The target was NAD kinase (nadK) from Syntrophomonas wolfei subsp. wolfei: MKIILVNNRFKENTEKKAQEIAGQLSALNVEVIIDNGLDEPYAGTVDFIMVLGGDGTMLRAARRYGQRAIPVLGVNMGTVGFLSNIEINELAEYLPLILREEYSLEARMMLEVAVFQQQSLLTRVFCLNELLLRSNSPRMLSFALEISGQKLEPYRGDGLIVSTTTGSTAYSLSAGGPIADPQLDAFIVTPVASHIINKRPLVVSPEREISLHLLEEREAIIGIDGQIKMDFGAENRVLIKRAPHPLLMVNLKAKPFFTSIDRSLQRQ

The starting binder was an antibody Fv, numbered sequentially along its heavy (H:) and light (L:) chains, with target residues left unprefixed: VH: QVQLVESGGGVVQPGRSLRLSCTASGFTFSSYGVHWVRQAPGKGLEWVAAISYEGSNKYYAESVKGRFTISRDNSKNILFLQMDSLRLEDTAVYYCAKDRIYYYGSFYGMDVWGQGTLVTFSS VL: DIQMTQSPSSVSASVGDRVTITCRASQGIKSWLAWYQQKPGKAPKLLIYAASSLQSGVPSRFSGSGSGSDFTLTISSLQPEDFATYYCQQDNYFPLTFGGGTKVEHK

Predicted starting complex, target first:
């Protein structure tokens, strides 16, 4: 059995704990690959991914490994978030179930984001929470949103968020979007400081394609999961689709989404 | 110096055919949608046809559908309008025009126009 | 086809005047409307796109407003070079359609 152990190299307690857990797993004849974010994602075959940390570390693991259909377990090491399933002090209790593959999986939709310069693909990334288009200057943006080839009213404002239902409790919520059940597949399209009176958040079928491009020259940024940013100008467009594979989240311990909403939002 | 130059206009007899050309320079022609727009003497502008950046999507005004064919050669930076079954009401100056932004599935205004080429008829 | 109705068909004005031209679509076109200027013997020139966005290089005395079906082009203080014919055009639906034009001429 081969496991990837994902941690955040900038948090000292997670690095020490990751080494400790790797040692425990090695003693059980489990091969462990540590991904602390320094190196390229491990490309070889693995059976399981264990994420040590909060929602931010899970987001990085999802971007790196989410399209590979590998079970991913979130192990909380402090502040309870939306994406962890068990606590670090419970790992020893659940480890036998992990090794025997006695757990269920919850599918979480991801976005596939393709950024173009003119007609050439620049990059393709996958994300769990959201894409943000925003102004990188005091001036507002003027941009076009197309949904499956149909032009909506021109957008004028600070930007736009396209999120998954998992991302509905992240930046989309702060911008006025709804909280959505993460078991639903949908896009949530949330304007950021729109100057157009009737621009409301949209909930859109995951079968649609969403395209964004600027209508005039402005300094803009594309943000991915709040962790990656790219310059975005008048020569660029972004195309957003449902990713081919959902993130497969391991469920060992019942963690009802709706009963935890207030507690998780307060701790963020 | 973004530029479009039309050619191929002239005097023809009704029912005959004519092919207009538009040569593009100073921009990446293959990234943009392009249009034909005509103007009869003393009259207003009439949109005629448009074509996607790769040439696969073609759109026509009802008045020319079935008679006119828009096409492009991206290797030579040329837009074409094949005009068949010409009628007296097709008398106009024909302009080519570039869409203002990269083609993403729609059109957003025509920011650069050619000088036009005149199509007219002899009796 | 979307019919675009411009009014007035012509206006006589003096340098310094405020000139207002209207354009009505036969059905809603959101804010997908452009304005063009054309002088005799010349190709049209794009002034305004997306109802109210000023094309690069166009003087700020030109402005556009409106959405849905009713749109306005305004020249705040007419200059000698602004005597021309003005066309609106919708680009929300195929076929793309122009208005009939408004001639702004010297009083």
């Amino acid at each position: 059995m081969k496991i990837i152990l994902v941690n955040n190299r900038f948090k000292e307690n997670t690095e020490k704990k990751a080494q400790e857990i790797a040692g425990q797993l090695s003693a059980l004849n489990v091969e462990v690959i540590i991904d602390n974010g320094l190196d390229e994602p491990y490309a070889g075959t693995v059976d399981f991914i264990m994420v040590l940390g909060g929602d931010g570390t899970m987001l990085r693991a999802a971007r790196r490994y989410g399209q590979r259909a590998i079970p991913v377990l979130g192990v909380n090491m402090g502040t309870v978030g939306f994406l962890s399933n068990i606590e670090i002090n419970e790992l020893a209790e659940y480890l036998p179930l992990i090794l025997r593959e006695e757990y269920s999986l919850e599918a979480r939709m991801m976005l596939e984001v393709a950024v173009f310069q003119q007609q050439s693909l620049l990059t393709r990334v996958f994300c769990l929470n959201e894409l943000l288009l925003r102004s990188n200057s005091p001036r507002m943006l003027s941009f076009a949103l197309e949904i499956s080839g149909q032009k909506l009213e021109p957008y004028r404002g600070d930007g736009l968020i396209v999120s998954t239902t998992t991302g509905s409790t992240a930046y989309s919520l702060s911008a006025g979007g709804p909280i959505a059940d993460p078991q639903l597949d949908a896009f949530i399209v949330t304007p950021v400081a729109s100057h157009i009176i009737n621009k409301r958040p949209l909930v859109v079928s995951p079968e649609r394609e969403i395209s964004l491009h600027l209508l005039e020259e402005r300094e803009a940024i594309i943000g991915i999961d709040g962790q990656i940013k790219m310059d975005f100008g008048a020569e660029n467009r972004v195309l957003i689709k449902r990713a081919p594979h959902p993130l497969l989240m391991v469920n060992l311990k019942a963690k009802p989404f709706f009963t935890s909403i207030d507690r998780s939002l307060q701790r963020q | 110096q973004v530029q479009l130059v039309e050619s191929g206009g002239g005097v023809v007899q009704p029912g005959r055919s004519l092919r207009l050309s538009c040569t593009a320079s100073g921009f990446t022609f293959s990234s943009y949608g392009v249009h034909w727009v005509r103007q009869a003497p003393g009259k207003g502008l009439e949109w005629v046809a448009a074509i996607s950046y790769e040439g696969s999507n073609k759109y026509y005004a009802e008045s020319v559908k079935g008679r006119f064919t828009i096409s492009r050669d991206n290797s030579k930076n040329i837009l074409f309008l094949q005009m068949d079954s010409l009628r007296l009401e097709d008398t106009a100056v024909y302009y080519c025009a570039k869409d203002r932004i990269y083609y993403y599935g729609s059109f957003y205004g025509m920011d650069v126009w050619g000088q036009g080429t005149l199509v007219t008829f002899s009796s | 086809d979307i019919q675009m109705t411009q009014s007035p068909s012509s206006v006589s004005a003096s340098v310094g005047d405020r000139v207002t031209i209207t354009c009505r679509a036969s059905q809603g076109i959101k804010s997908w409307l452009a304005w063009y200027q054309q002088k005799p013997g010349k190709a049209p020139k794009l002034l305004i796109y997306a109802a109210s966005s000023l094309q690069s290089g166009v003087p700020s005395r030109f402005s556009g407003s409106g959405s849905g079906s009713d749109f306005t082009l305004t020249i705040s203080s007419l200059q000698p070079e602004d005597f021309a014919t003005y066309y609106c055009q919708q680009d929300n639906y195929f076929p793309l359609t122009f208005g009939g034009g408004t001639k702004v001429e010297h009083k």

All structures and binding outcomes here were computed predictions, not measurements.

## Trial 1

The mutations were H:Y104->S/L:S53->H. H:Y104, in CDR-H3, only grazed E146, while L:S53, in CDR-L2, hydrogen-bonded to R156. This form of the binder was predicted to grip the target far more tightly, and it became the current lead.

H:S104 hydrogen-bonded to E146, probably because the short side chain placed its hydroxyl where tyrosine could not. L:H53 gave up R156, bonded to S142 and rested against L215 and E216. Elsewhere, H:Y32 engaged Q119. Neither mutation could take sole credit.

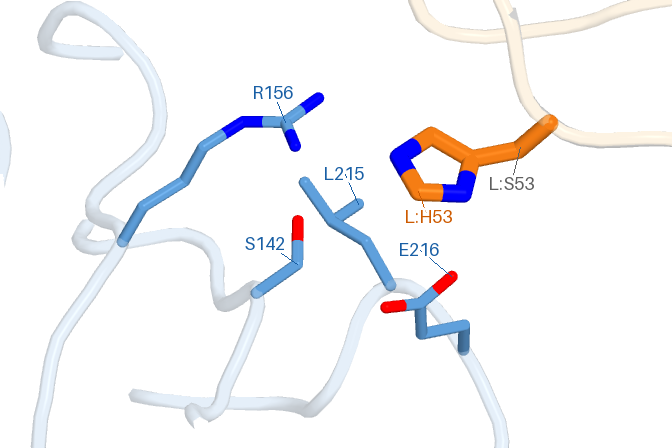
L:S53->H near S142, R156, L215 and E216, with the old binder laid onto the new pose (old side chain gray, new orange, target residues blue). In every panel, a dashed line is a polar contact in that particular model; the text counts only contacts that most of the models share.

## Trial 2

H:S104->K/L:H53->S replaced the serine bonded to E146 and the histidine touching S142, L215 and E216. Incorporating the pair was predicted to reduce affinity sharply, so the current lead stayed.

H:K104 hardly met E146 despite its opposite charge, and L:S53 contacted only E216. Like tyrosine, lysine may have been too long to bond with the nearby carboxylate, although the reversion could also have contributed.

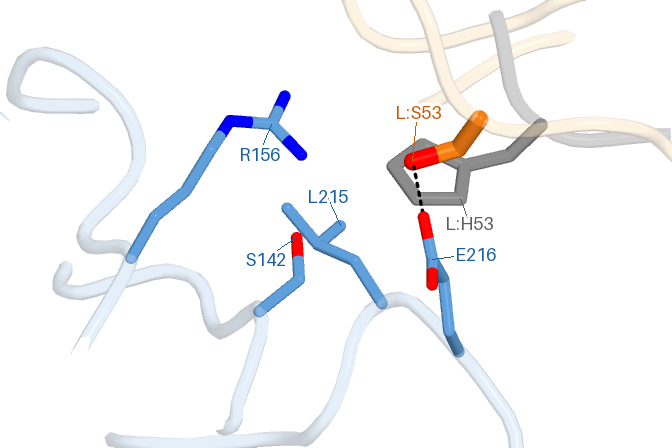
L:H53->S with S142, R156, L215 and E216.

## Trial 3

Next came H:G105->K/L:H53->N/L:F94->R. H:G105 bonded to E146 through its backbone, L:H53 touched S142, L215 and E216, and L:F94, in CDR-L3, had no lasting contact. So altered, the binder was expected to bind about as before, and the mutations were dropped.

H:K105 kept the backbone bond and added a salt bridge to E209, while L:R94 bonded to the G149 backbone. L:N53 merely brushed L215 and E216. Gains and losses may have cancelled.

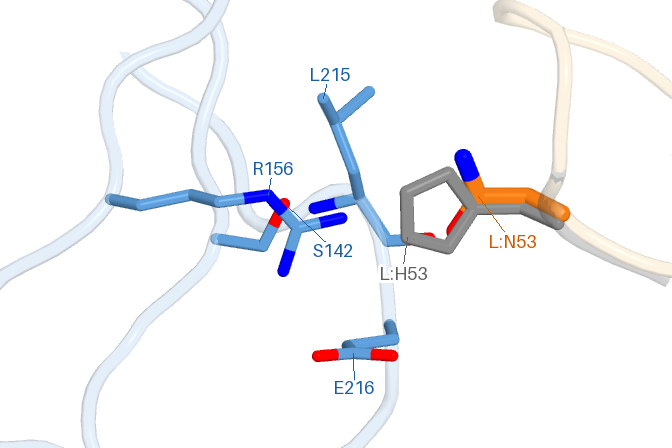
L:H53->N with S142, R156, L215 and E216.

## Trial 4

H:Y102->Q/L:K30->Y/L:S31->Y altered CDR-H3 and CDR-L1. H:Y102 lay against F116, Q118, Q119 and R237 and bonded to the backbones of Q118, E235 and R237. L:K30 bonded to the K151 backbone and touched E153, while L:S31 bonded to E153 and touched P154. The predicted effect on binding, judged against the current lead, was a large reduction, and the set was discarded.

The variant could not be placed reliably on the target, leaving its contacts unknown. Losing a well-seated aromatic ring, crowding CDR-L1 with bulky ones, or both could have been responsible.

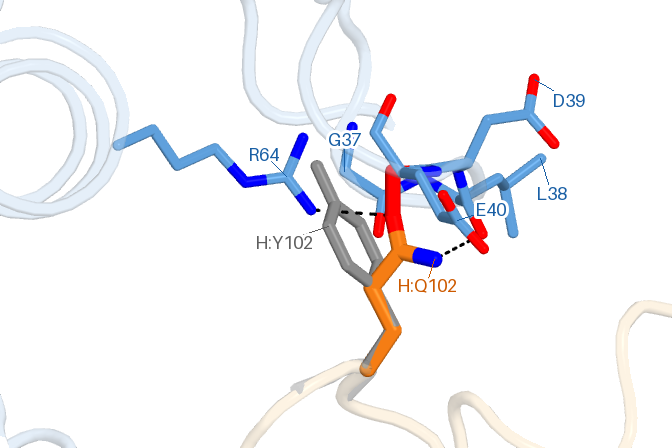
H:Y102->Q, with the old binder laid onto the new pose and target residues G37, L38, D39, E40 and R64 drawn.

## Trial 5

This trial combined H:G105->K/H:S106->A/H:F107->H/L:F94->R. The backbones of H:G105 and H:F107 bonded to E146 and K151 respectively, H:S106 leaned on K151, and L:F94 had no stable partner. This form was predicted to grip slightly more tightly and became the current lead.

H:A106 fitted against both E146 and K151, and H:H107 kept the backbone bond. H:K105 only skimmed E146, and L:R94 found no lasting contact. Nearby, the H:Y103 backbone gained a bond to R237. The loop may have settled more snugly, but no single mutation was isolated.

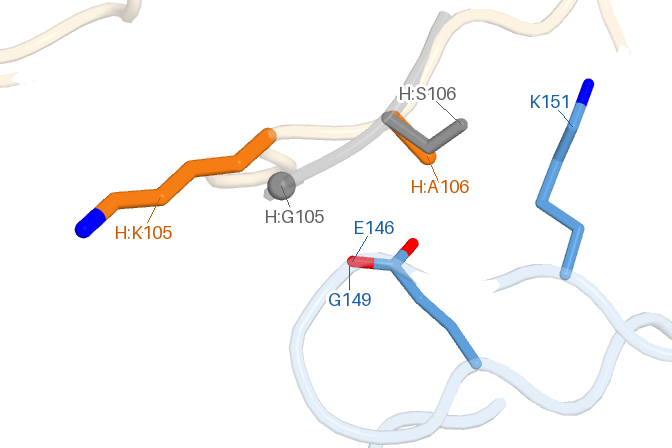
H:S106->A and H:G105->K with E146, G149 and K151.

## Trial 6

In H:H107->F/L:I29->V, the histidine had bonded to K151 through its backbone, and the isoleucine had no persistent contact. Incorporating both left predicted affinity essentially unaltered, and the current lead stood.

H:F107 made the same bond, and L:V29 stayed off the target. A main-chain interaction could plausibly accommodate either ring.

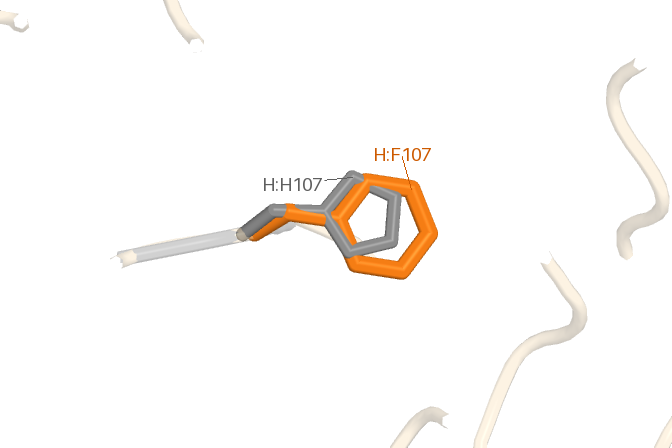
H:H107->F, with no target residue close enough to draw.

## Trial 7

H:Y53->S/H:H107->F paired the same ring swap, at the residue backbone-bonded to K151, with replacement of a CDR-H2 tyrosine that lacked steady contacts. The modelled binder bound about as readily as before, and neither mutation was kept.

The K151 bond persisted, and H:S53 also had no partner, suggesting that this tyrosine contributed little.

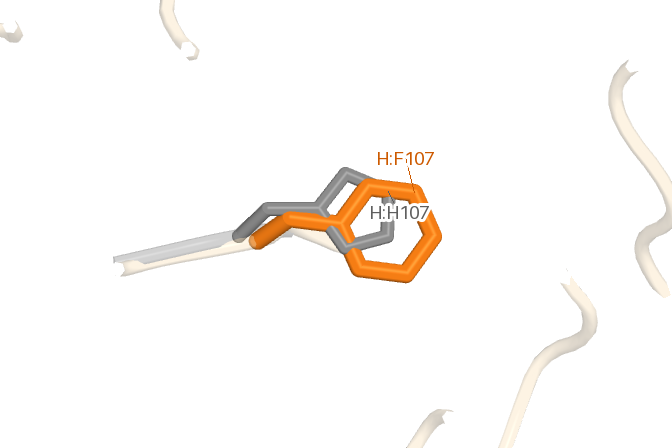
H:H107->F, without any target residue in drawing range.

## Trial 8

H:S104->P/H:H107->F changed the serine bonded to E146 along with the histidine backbone-bonded to K151. Against the current lead, the computed effect on binding was a reduction, so the pair was set aside.

H:P104 only brushed E146 and R237, while H:F107 retained its bond. Because the ring swap had appeared in neutral trials, proline was the likelier cause. It has no hydroxyl to offer E146, and it restricts the backbone.

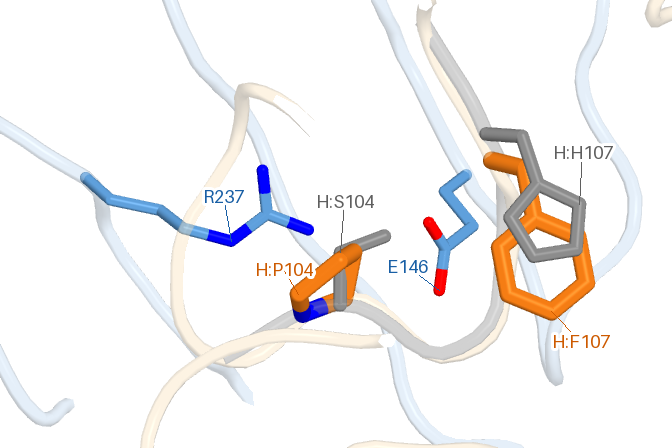
H:S104->P and H:H107->F with E146 and R237.

## Trial 9

The mutations were H:G33->N/H:I101->V/L:Y93->N. H:I101 sat against H213 and R237, whereas H:G33 in CDR-H1 and L:Y93 in CDR-L3 made no regular contact. This form was predicted to grip slightly less tightly and was not retained.

H:V101 kept both partners, and neither asparagine engaged the target. L:W32 lost its packing against A144 and L215, hinting at an indirect shift, but the contacts did not identify the cause.

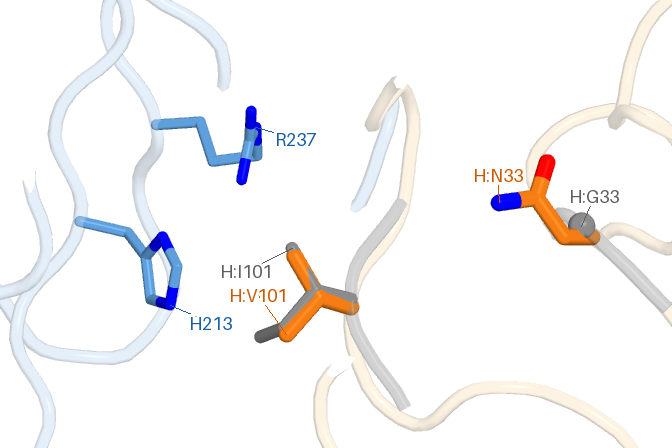
H:I101->V and H:G33->N with H213 and R237.

## Trial 10

H:Y32->F/H:H107->F/L:H53->F/L:Y93->N followed. H:Y32 touched and hydrogen-bonded to Q119, and H:H107 made its backbone bond to K151. L:H53 bonded to S142 and lay against L215 and E216, while L:Y93 had no steady partner. Incorporating the set was predicted to boost affinity slightly, making this the current lead.

H:F32 and L:F53 lost their hydrogen bonds but packed against the same partners. H:F107 kept its bond, L:N93 remained unengaged, and L:R94 reached the G149 backbone. Ring packing apparently sufficed at H:32 and L:53, though the gain could not be assigned to either.

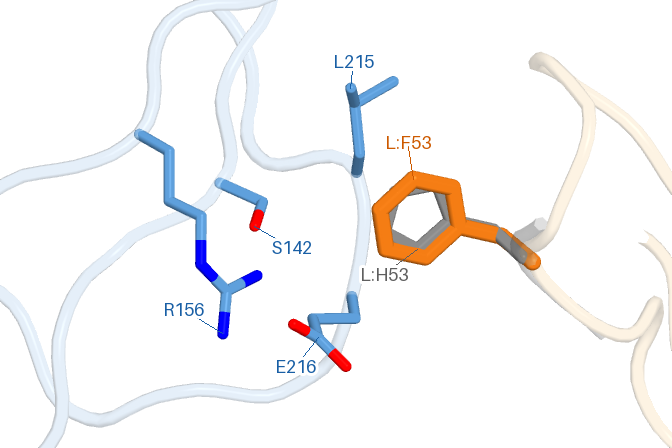
L:H53->F with S142, R156, L215 and E216.

## Trial 11

H:G33->N/H:S52->T/L:S52->K changed residues that had no sustained contact with the target. With these mutations the binder was expected to bind much as before, and the current lead remained.

None of the replacements found a partner, which probably explained the tolerance. L:Y49 and L:A50 slipped off L215 without evident cost.

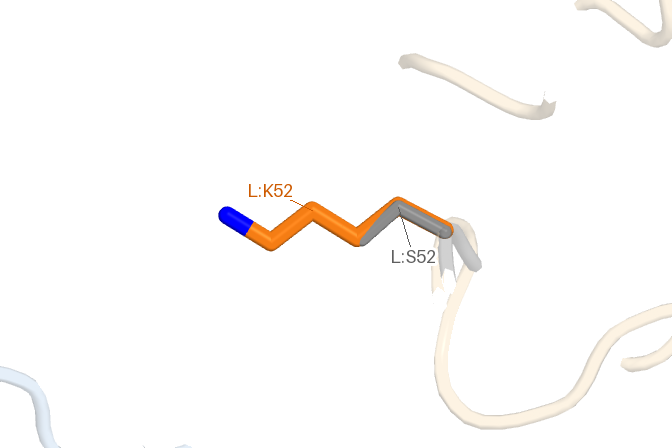
L:S52->K, with no target residue near enough to show.

## Trial 12

L:F53->V removed the ring lying against S142, L215 and E216. Its predicted effect on binding, relative to the current lead, was neutral, and phenylalanine stayed.

L:V53 touched only E216, so an aromatic ring seemed dispensable here. That pointed tentatively to H:104 as the larger influence in trials 1 and 2.

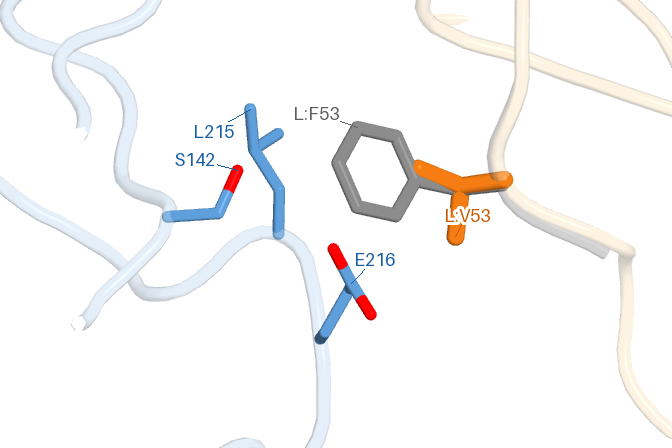
L:F53->V with S142, L215 and E216.

## Trial 13

H:S52->T was tested alone, at a CDR-H2 serine with no stable target contact. This form was predicted to grip about as tightly and was not carried forward.

The contacts were unchanged, presumably because the added methyl group lay outside the interface.

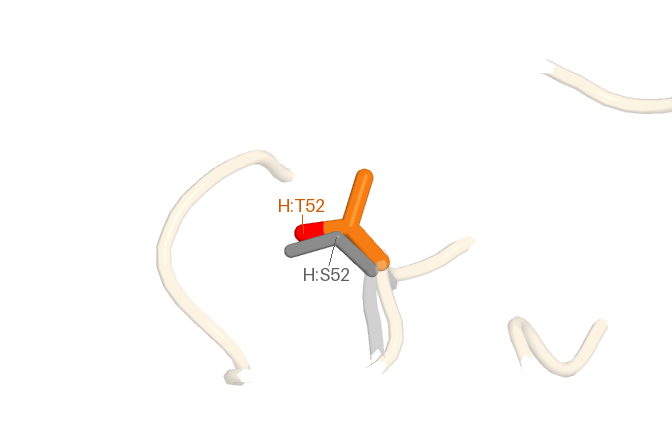
H:S52->T, with no target residue within drawing distance.

## Trial 14

The mutations were H:K58->T/H:K105->H/L:S52->K. H:K105 had a backbone bond to E146 and a salt bridge to E209, while H:K58 in CDR-H2 and L:S52 in CDR-L2 lacked lasting contacts. Incorporating them was predicted to raise affinity slightly, and the variant became the current lead.

H:H105 preserved the backbone bond but lost the salt bridge, H:T58 stayed unengaged, and L:K52 sat near the like-charged R156. These contacts did not explain the gain, but they suggested that the E209 bridge was unnecessary.

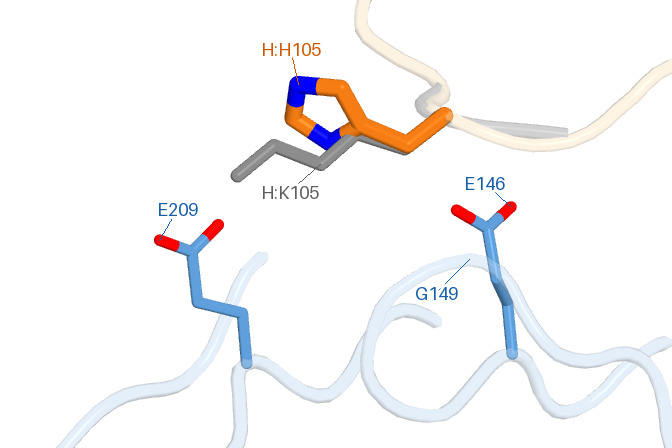
H:K105->H with E146, G149 and E209.

## Trial 15

H:A106->N replaced an alanine nestled against E146, G149 and K151. The binder was now predicted to bind far less readily, and alanine was retained.

H:N106 bonded to the G149 backbone and still touched K151, but no longer packed against E146. The backbone bonds from H:Y103 to R237 and from H:H105 to E146 disappeared. Since serine and alanine had both been accommodated, the larger amide probably pushed the loop out of position.

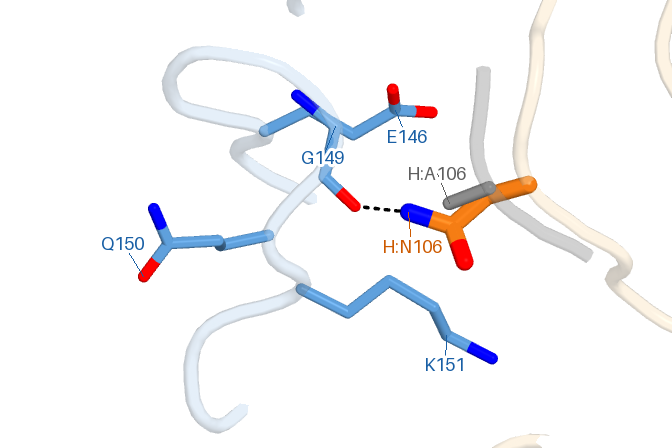
H:A106->N with E146, G149, Q150 and K151.

## What the predictions favored

The best design came from trial 14 and carried the mutations accumulated in trials 1, 5, 10 and 14. It was predicted to bind far better than the starting Fv: VH: QVQLVESGGGVVQPGRSLRLSCTASGFTFSSFGVHWVRQAPGKGLEWVAAISYEGSNTYYAESVKGRFTISRDNSKNILFLQMDSLRLEDTAVYYCAKDRIYYSHAFYGMDVWGQGTLVTFSS VL: DIQMTQSPSSVSASVGDRVTITCRASQGIKSWLAWYQQKPGKAPKLLIYAAKFLQSGVPSRFSGSGSGSDFTLTISSLQPEDFATYYCQQDNNRPLTFGGGTKVEHK

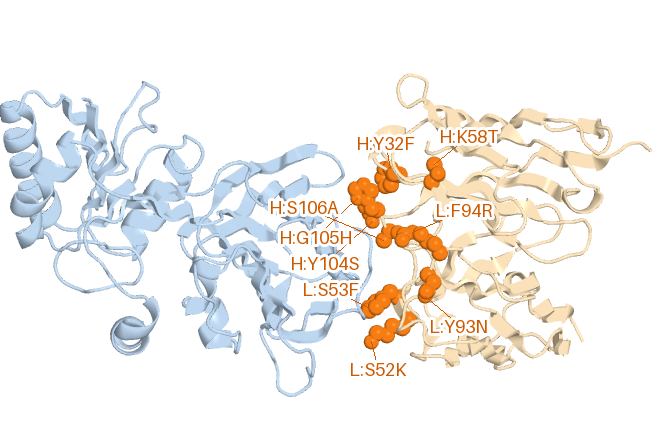
The final complex, with the target pale blue, the binder pale orange and side chains that differ from the start as orange spheres.

The predictions favored a CDR-H3 fitted closely around E146 and K151, with serine at H:104 to bond with E146 and a small residue, such as alanine, at H:106. H:105 and H:107 bonded mainly through their backbones and accepted different side chains. Tyrosines flanked this stretch, with H:Y102 against F116, Q118, Q119 and R237, and H:Y108 bonded to E146.

On the light chain, the favored designs kept L:S31 bonded to E153, aromatic L:W32 against K151 and P154, and acidic L:D91 paired with K151, although none was tested alone. L:53 accepted histidine, phenylalanine or valine, and CDR-H2 appeared to matter little.

The clearest thing to avoid was asparagine at H:106, where a new hydrogen bond came with a much poorer predicted result. Designs with tyrosine, lysine or proline at H:104 were also disfavored, as was replacing H:Y102 while putting bulky rings at L:30 and L:31.